The starting design is a 73-residue minibinder against a bacterial response regulator receiver domain.

Target: MKDQIQPLQILLLEDDDADVKAVQRTFKKAKIANPIIRAVDGVEGLEILRGTNGREKLNMPYLVLVDLNMPRMGGIDFIRELRADEELKKTIVFILTTSKSQEDKAKAYDLNVAGYIVKEVAGQDFLRLVELVDAYWRIVELPD

Starting design: PIDYEKVFEKLGIKDYPDYLLDFLKNGGFKSEDQVTEFLKLFIELMKFLKKEGKEEYFDFERIFSQLAEMRKQ

The two are predicted to dock like this:
Amino acid sequence: MKDQIQPLQILLLEDDDADVKAVQRTFKKAKIANPIIRAVDGVEGLEILRGTNGREKLNMPYLVLVDLNMPRMGGIDFIRELRADEELKKTIVFILTTSKSQEDKAKAYDLNVAGYIVKEVAGQDFLRLVELVDAYWRIVELPD
Amino acid sequence: PIDYEKVFEKLGIKDYPDYLLDFLKNGGFKSEDQVTEFLKLFIELMKFLKKEGKEEYFDFERIFSQLAEMRKQ
Repeated sequence: MKDQIQPLQILLLEDDDADVKAVQRTFKKAKIANPIIRAVDGVEGLEILRGTNGREKLNMPYLVLVDLNMPRMGGIDFIRELRADEELKKTIVFILTTSKSQEDKAKAYDLNVAGYIVKEVAGQDFLRLVELVDAYWRIVELPD
Repeated sequence: PIDYEKVFEKLGIKDYPDYLLDFLKNGGFKSEDQVTEFLKLFIELMKFLKKEGKEEYFDFERIFSQLAEMRKQ
């Protein structure tokens, strides 16, 4: 068995099924086969990242795309939990939101997010970023 | 050792931020070909973002720092 390269996984925290389907359609149209793992809120997101409550733990490589507005645990609270967790504090997080609020943007960047995307659905900009990050992991993780 | 100036010249890169060179040096790249492959993708993304006026969507200094840190795990 020679295949040690794992494709970059996208953990999508989004409570709106229509928005999830829109992201999935965007990936499909662009022929991007990277797995999308969906969590409905921050609580489920943490369970997947920690492998708790019967969830299979999500292993690297992955990045997180998170909506700010979700039930139980919203995006900001989720990111705070990530940054307080020694194992998860370096997780790469991008926000996908409709909020144009400079206050929300400032709070997100204070929590060390890598990007703040103002739109209803991730577009070509995010897909090209996924391609870049995925290529990086393949380039530097390949044995000889 | 990697000749970063040669790679930048070949790709037509005249100006670049310090964080990009730092990442290329410390991000685990082992050859000029690997650096070139990554840079071609990054350049195309930056061109797209600039054309669309969306450069503020992503903090590449932070992205590169976080990628380098996650690789150590």

The binder's third and fourth helices lie against a largely hydrophobic patch that includes the target's Ile92, Leu129, Leu132 and Tyr136. The loop between them makes backbone hydrogen bonds to the target's Ala114 and Tyr116. All structures and binding outcomes here are predictions, with no experimental measurements behind them. Changed residues always belong to the binder, and the partners they touch to the target.

## Round 1

Gly28Ala, Glu56Pro and Gln66Ile replace a glycine grazing Val140, a glutamate paired with Lys105, and a glutamine that touches Ile92 and hydrogen-bonds to Asn112's backbone. Predicted binding is reduced. Ile66 still meets Ile92, but both polar links vanish, which may explain the loss.

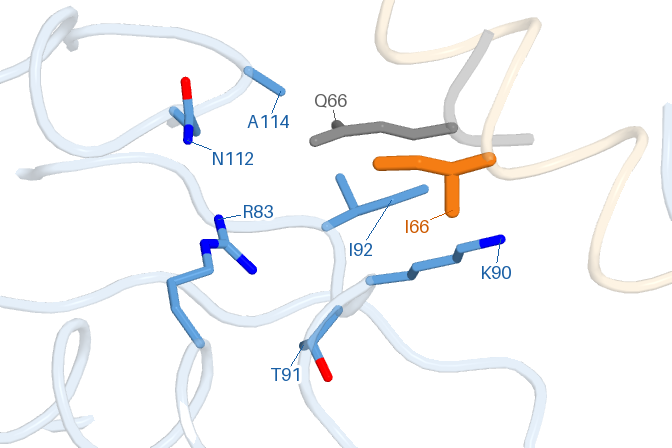
Gln66Ile near the target's Ile92 and Asn112, with the old side chain gray, the new one orange and target residues blue. Throughout, dashed lines are the polar contacts of just the one model drawn; the discussion ignores those that don't recur across predictions.

## Round 2

Phe48Leu alters a contact with Gln124, Asp125 and Arg128, Glu61Lys a position without a steady partner, and Arg71Asn a contact with Val140. The variant comes out ahead in the prediction and becomes the working design. Leu48 leaves Arg128, Asn71 keeps Val140, and the binder's Arg62 now reaches Tyr109. No single change can be credited.

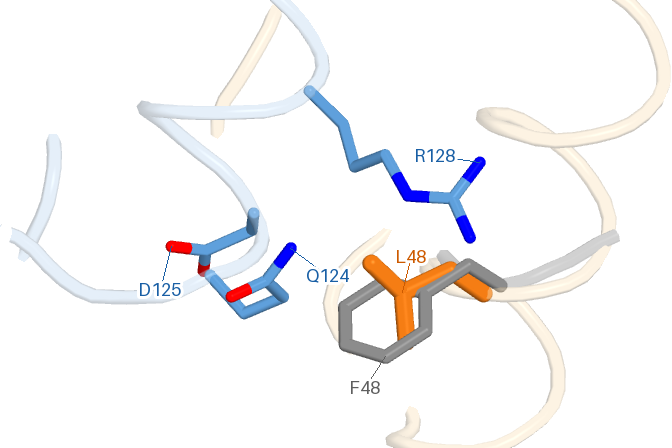
Phe48Leu beside the target's Gln124, Asp125 and Arg128.

## Round 3

Phe23Tyr, Asp59Glu and Arg62Lys involve residues that respectively rest on Tyr136, bond backbone to backbone with Ala114, and hydrogen-bond to Tyr109 and Asn112. The modelled interaction gets much weaker. Although each change is conservative, no reliable pose emerges to show why.

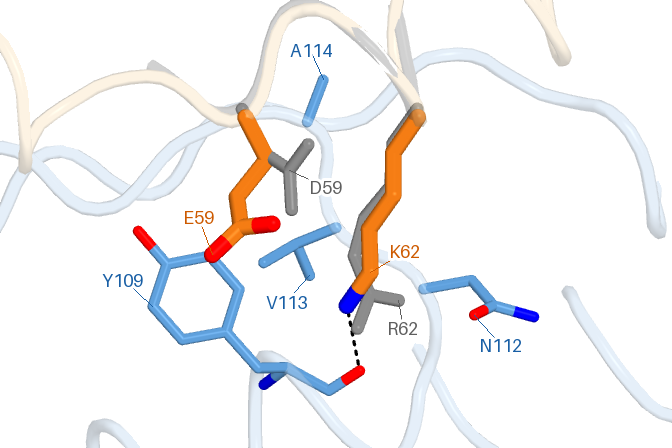
Arg62Lys and Asp59Glu near the target's Tyr109, Asn112 and Ala114.

## Round 4

Phe58Met replaces a ring nestled among Phe94, Ile117, Asp125, Phe126 and Leu129. With it come Leu67Tyr, on Ile92 and Tyr136, and Asn71Val, on Val140. The set is expected to hurt badly. Tyr67 adds Val133 and Val71 makes only glancing contact, while Met58 retains just Leu129, probably leaving the pocket underfilled.

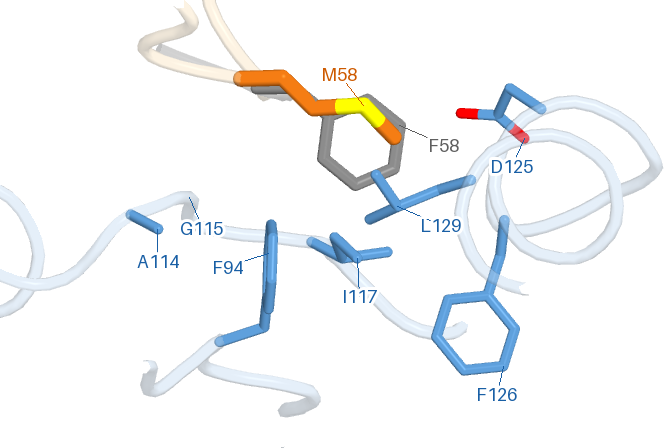
Phe58Met among the target's Phe94, Ile117, Phe126 and Leu129.

## Round 5

Phe23Met, Glu37Phe and Phe60Leu change residues that lean on Tyr136, lean on Ile139, and skim Leu129 and Leu132, respectively. Predicted binding drops sharply. Met23 and Leu60 find no steady partner and Phe37 only brushes Ala135 and Ile139, suggesting a loss of hydrophobic packing.

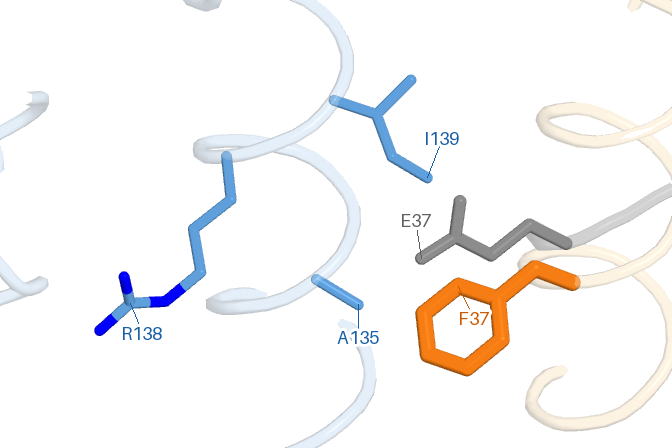
Glu37Phe beside the target's Ala135 and Ile139.

## Round 6

Phe58Ile alters the ring in the Phe94 pocket, Asp59Leu the backbone partner of Ala114, and Met70Phe a contact with Met60, Ile92 and Trp137. This variant falls behind in the prediction. Ile58 loses the pocket, Leu59 trades its hydrogen bond for Leu129, and Phe70 exchanges Ile92 for Lys90. The loop's loosened grip is a plausible cause.

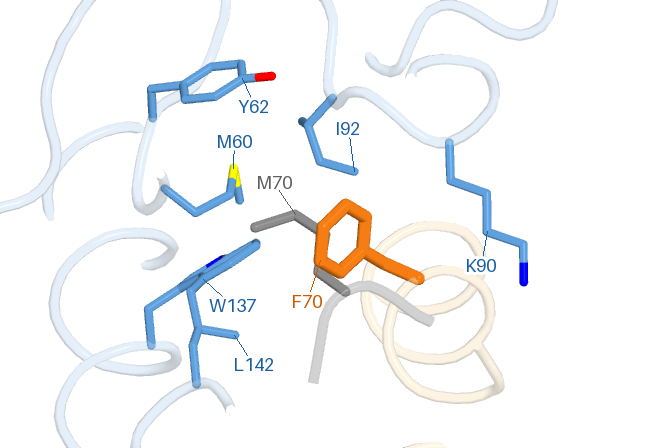
Met70Phe near the target's Met60, Lys90 and Trp137.

## Round 7

Leu48Ala shortens a side chain on Gln124 and Asp125. Tyr57Asp and Asp59Ser affect the backbone partners of Tyr116 and Ala114, with the tyrosine also covering Ile117 through Lys119 and Asp125. The modelled interaction gets weaker. Ala48 moves to Arg128 and both backbone pairings survive, so the lost tyrosine packing may be responsible.

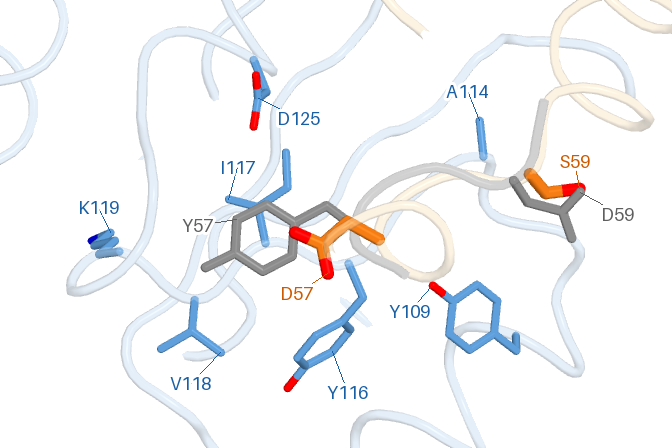
Tyr57Asp and Asp59Ser along the target's Ala114, Tyr116 and Ile117.

## Round 8

Phe38Ile and Leu41Ala shrink residues on Leu132, the former also touching Tyr136, while Glu69Trp replaces the salt-bridge partner of Lys90. Together they are predicted to diminish binding greatly. Ile38 adds Ala135 and Ile139, but Ala41 hardly reaches Leu132, and Trp69 lies against Lys90 without offsetting its charge. Either loss could matter.

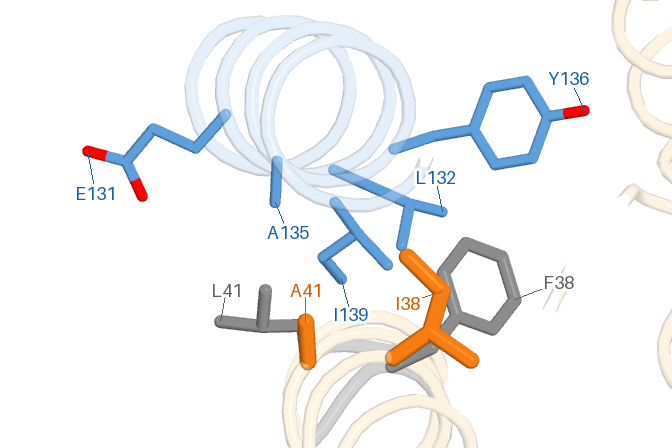
Phe38Ile and Leu41Ala against the target's Leu132, Ala135 and Tyr136.

## Round 9

Phe23Thr, Gly28Ile and Glu69Tyr replace the ring on Tyr136, the glycine near Val140 and the acid paired with Lys90. The result lands far behind in the prediction. Ile28 settles on Val140 and Tyr69 on Lys90, which apparently cannot compensate for losing the Tyr136 contact and the salt bridge.

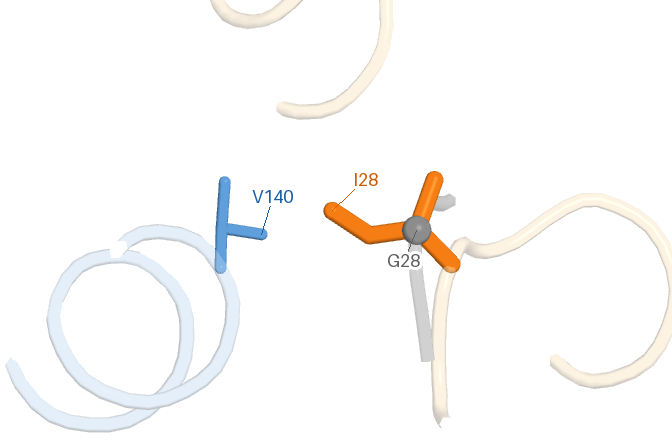
Gly28Ile beside the target's Val140.

## Round 10

Glu37Asp shortens a residue on Ile139, Asp59Arg alters Ala114's backbone partner, and Arg62Phe replaces a hydrogen-bond donor to Tyr109 and Asn112. The combination is expected to hurt. Asp37 scarcely reaches Ile139, Arg59 keeps Ala114 and takes over Tyr109, and Phe62 rests on Asn112 and Ala114. These contacts offer no clear explanation.

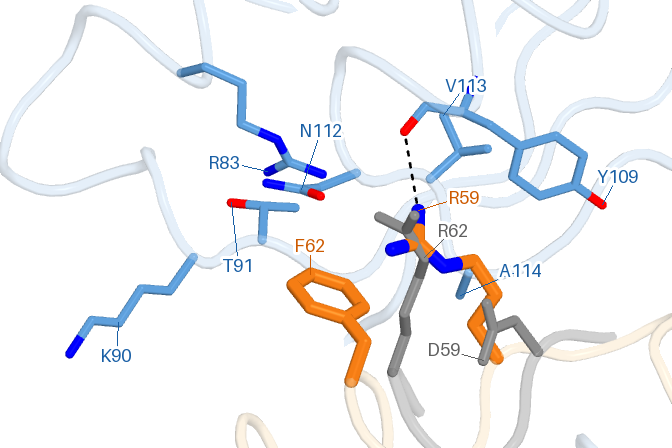
Arg62Phe and Asp59Arg near the target's Tyr109, Asn112 and Ala114.

## Round 11

Leu45Lys changes a contact with Arg128 and Leu129, Arg62Ile the donor to Tyr109 and Asn112, and Met70Gln a contact with Met60, Ile92 and Trp137. Predicted binding is improved, making this the working design. Lys45 forms a salt bridge with Glu131, Ile62 sits on Asn112, and Gln70 hydrogen-bonds to Lys90's backbone while keeping Met60 and Trp137. Side chains that combine packing with a polar tip may suit these margins of the patch.

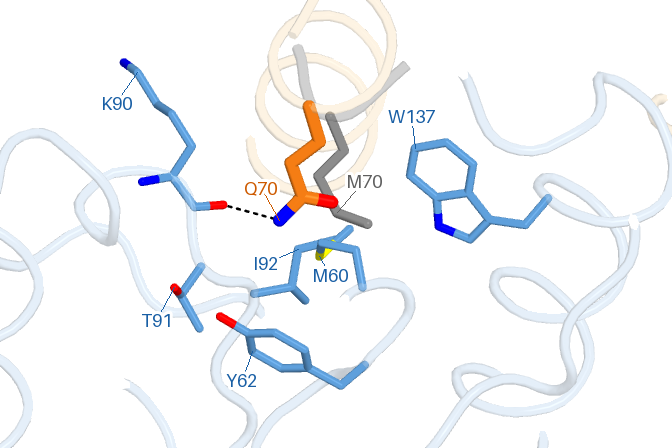
Met70Gln among the target's Met60, Lys90 and Trp137.

## Round 12

Glu37Leu, Phe38Met and Leu41Phe vary neighbors that together cover Leu132, Tyr136 and Ile139. Predicted binding is essentially unchanged, and the working design stays. Leu37 and Met38 keep their predecessors' partners, and Phe41 adds Glu131 and Ala135. This stretch seems to accept different hydrophobic shapes.

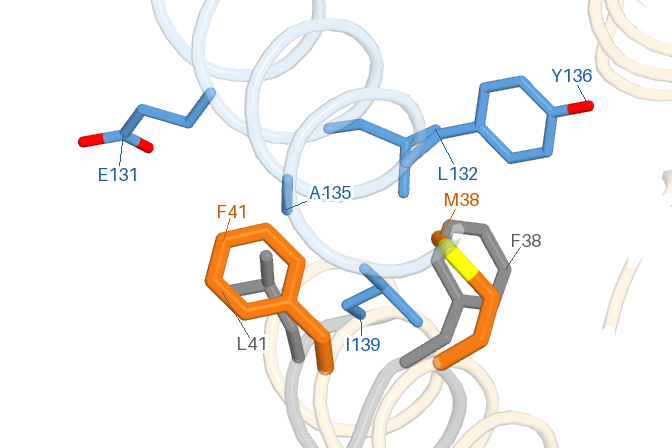
Phe38Met and Leu41Phe along the target's Glu131, Leu132 and Tyr136.

## Round 13

Phe42Leu alters a contact with Leu132, Ile63Gly one with Ala114 and Leu129, and Gln66Ile one with Lys90, Ile92 and Asn112's backbone. The modelled interaction weakens considerably. Leu42 holds Leu132, but Ile66 keeps only Ile92 and Gly63 makes almost no contact. Glycine probably leaves a cavity and may destabilize the helix.

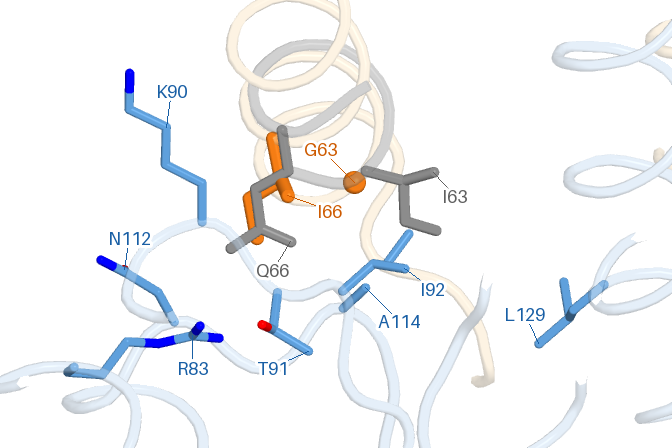
Gln66Ile and Ile63Gly near the target's Ile92, Asn112 and Ala114.

## Round 14

Phe23Leu, Leu41Tyr and Asp59Leu replace the partners of Tyr136, Leu132 and Ala114, respectively. Predicted binding is greatly reduced. Tyr41 adds a hydrogen bond to Glu131's backbone, but Leu59 gives up Ala114 for Tyr109 and Leu23 loses Tyr136. Those losses likely outweigh the new bond.

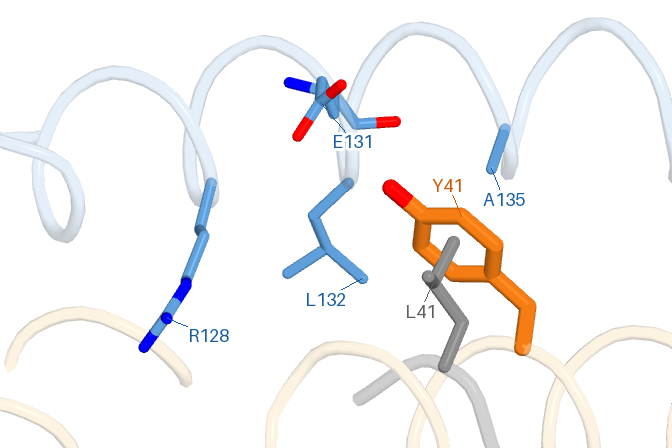
Leu41Tyr beside the target's Glu131, Leu132 and Ala135.

## Round 15

Phe29Leu changes a ring on Tyr136, Ile139 and Val140, Leu48Phe a contact with Arg128, and Leu67Asp a side chain amid Ile92, Val133, Tyr136 and Trp137. The variant trails far behind in the prediction. Its pose is too uncertain to assign contacts, though burying aspartate among hydrophobic residues would likely be costly.

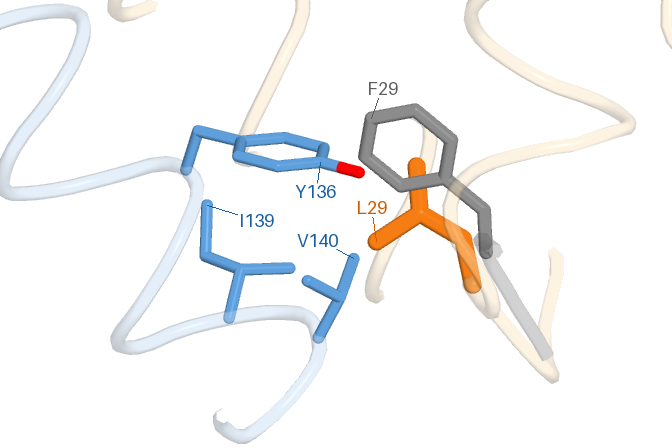
Phe29Leu, overlaid on the earlier design's pose, near the target's Tyr136, Ile139 and Val140.

## Round 16

Lys30Glu and Gln66Leu replace residues bonded to the backbones of Val140 and Asn112, while Leu67Ala trims the leucine between Ile92 and Trp137. These changes are expected to hurt severely. The binder cannot be placed reliably, so lost hydrogen bonds and a hollow at position 67 are only possible causes.

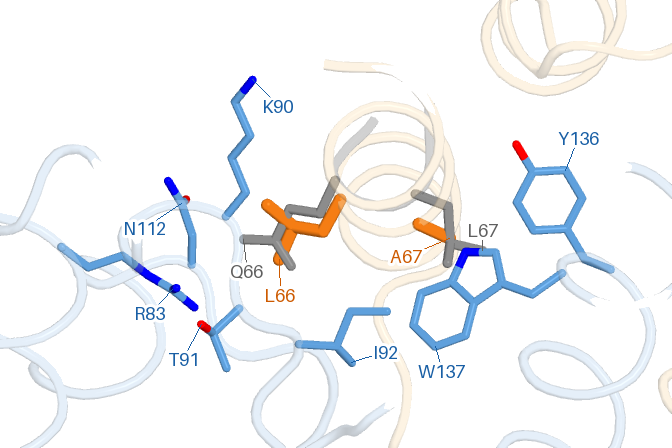
Gln66Leu and Leu67Ala near the target's Ile92, Asn112 and Trp137.

## Round 17

Glu52Phe replaces the salt-bridge partner of Arg128, Phe60Trp enlarges a ring on Leu132, and Gln70Arg alters the contact with Met60, Trp137 and Lys90's backbone. The modelled interaction gets far weaker. Trp60 adds Leu129, Phe52 has no steady partner, and Arg70 bonds to Tyr62 but loses Trp137 and the backbone bond. Breaking the salt bridge and placing a positive charge beside Lys90 may both contribute.

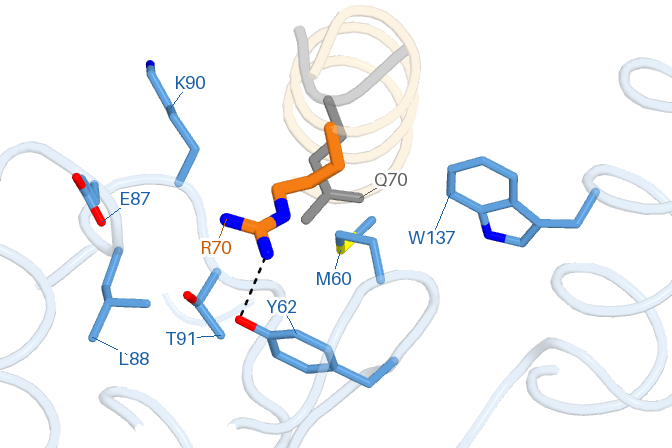
Gln70Arg near the target's Met60, Tyr62 and Lys90.

## What the predictions favor

The best design comes from round 11 and carries Leu45Lys, Phe48Leu, Glu61Lys, Arg62Ile, Met70Gln and Arg71Asn. Its predicted binding is far better than the starting design's, with a confidently modelled interface.

Final design: PIDYEKVFEKLGIKDYPDYLLDFLKNGGFKSEDQVTEFLKLFIEKMKLLKKEGKEEYFDFKIIFSQLAEQNKQ

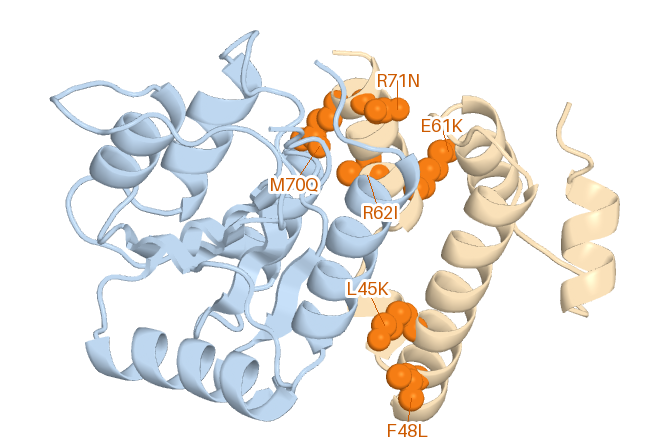
The final complex, with the target pale blue, the binder pale orange and side chains that differ from the start as orange spheres.

Because changes come in groups, each positional preference is an inference. The predictions favor a hydrophobic center: binder Phe23 and Phe29 on the target's Tyr136, Phe58 in the Phe94 pocket, Ile63 on Ala114 and Leu129, and Leu67 between Ile92 and Trp137. Binder positions 38 and 41 appear to accept more than one bulky hydrophobic side chain over the target's Leu132.

Around that center, they favor binder Tyr57 and Asp59 pairing with the target's backbone, Lys45 and Glu52 complementing the target's Glu131 and Arg128, and glutamines at 66 and 70 donating hydrogen bonds to target backbone. The changes to avoid, on these predictions, are replacing the binder's Phe23, Phe58, Asp59 or Leu67, cutting interface hydrophobics down to alanine or glycine, and swapping its Glu52, Gln66 or Glu69 for hydrophobic side chains.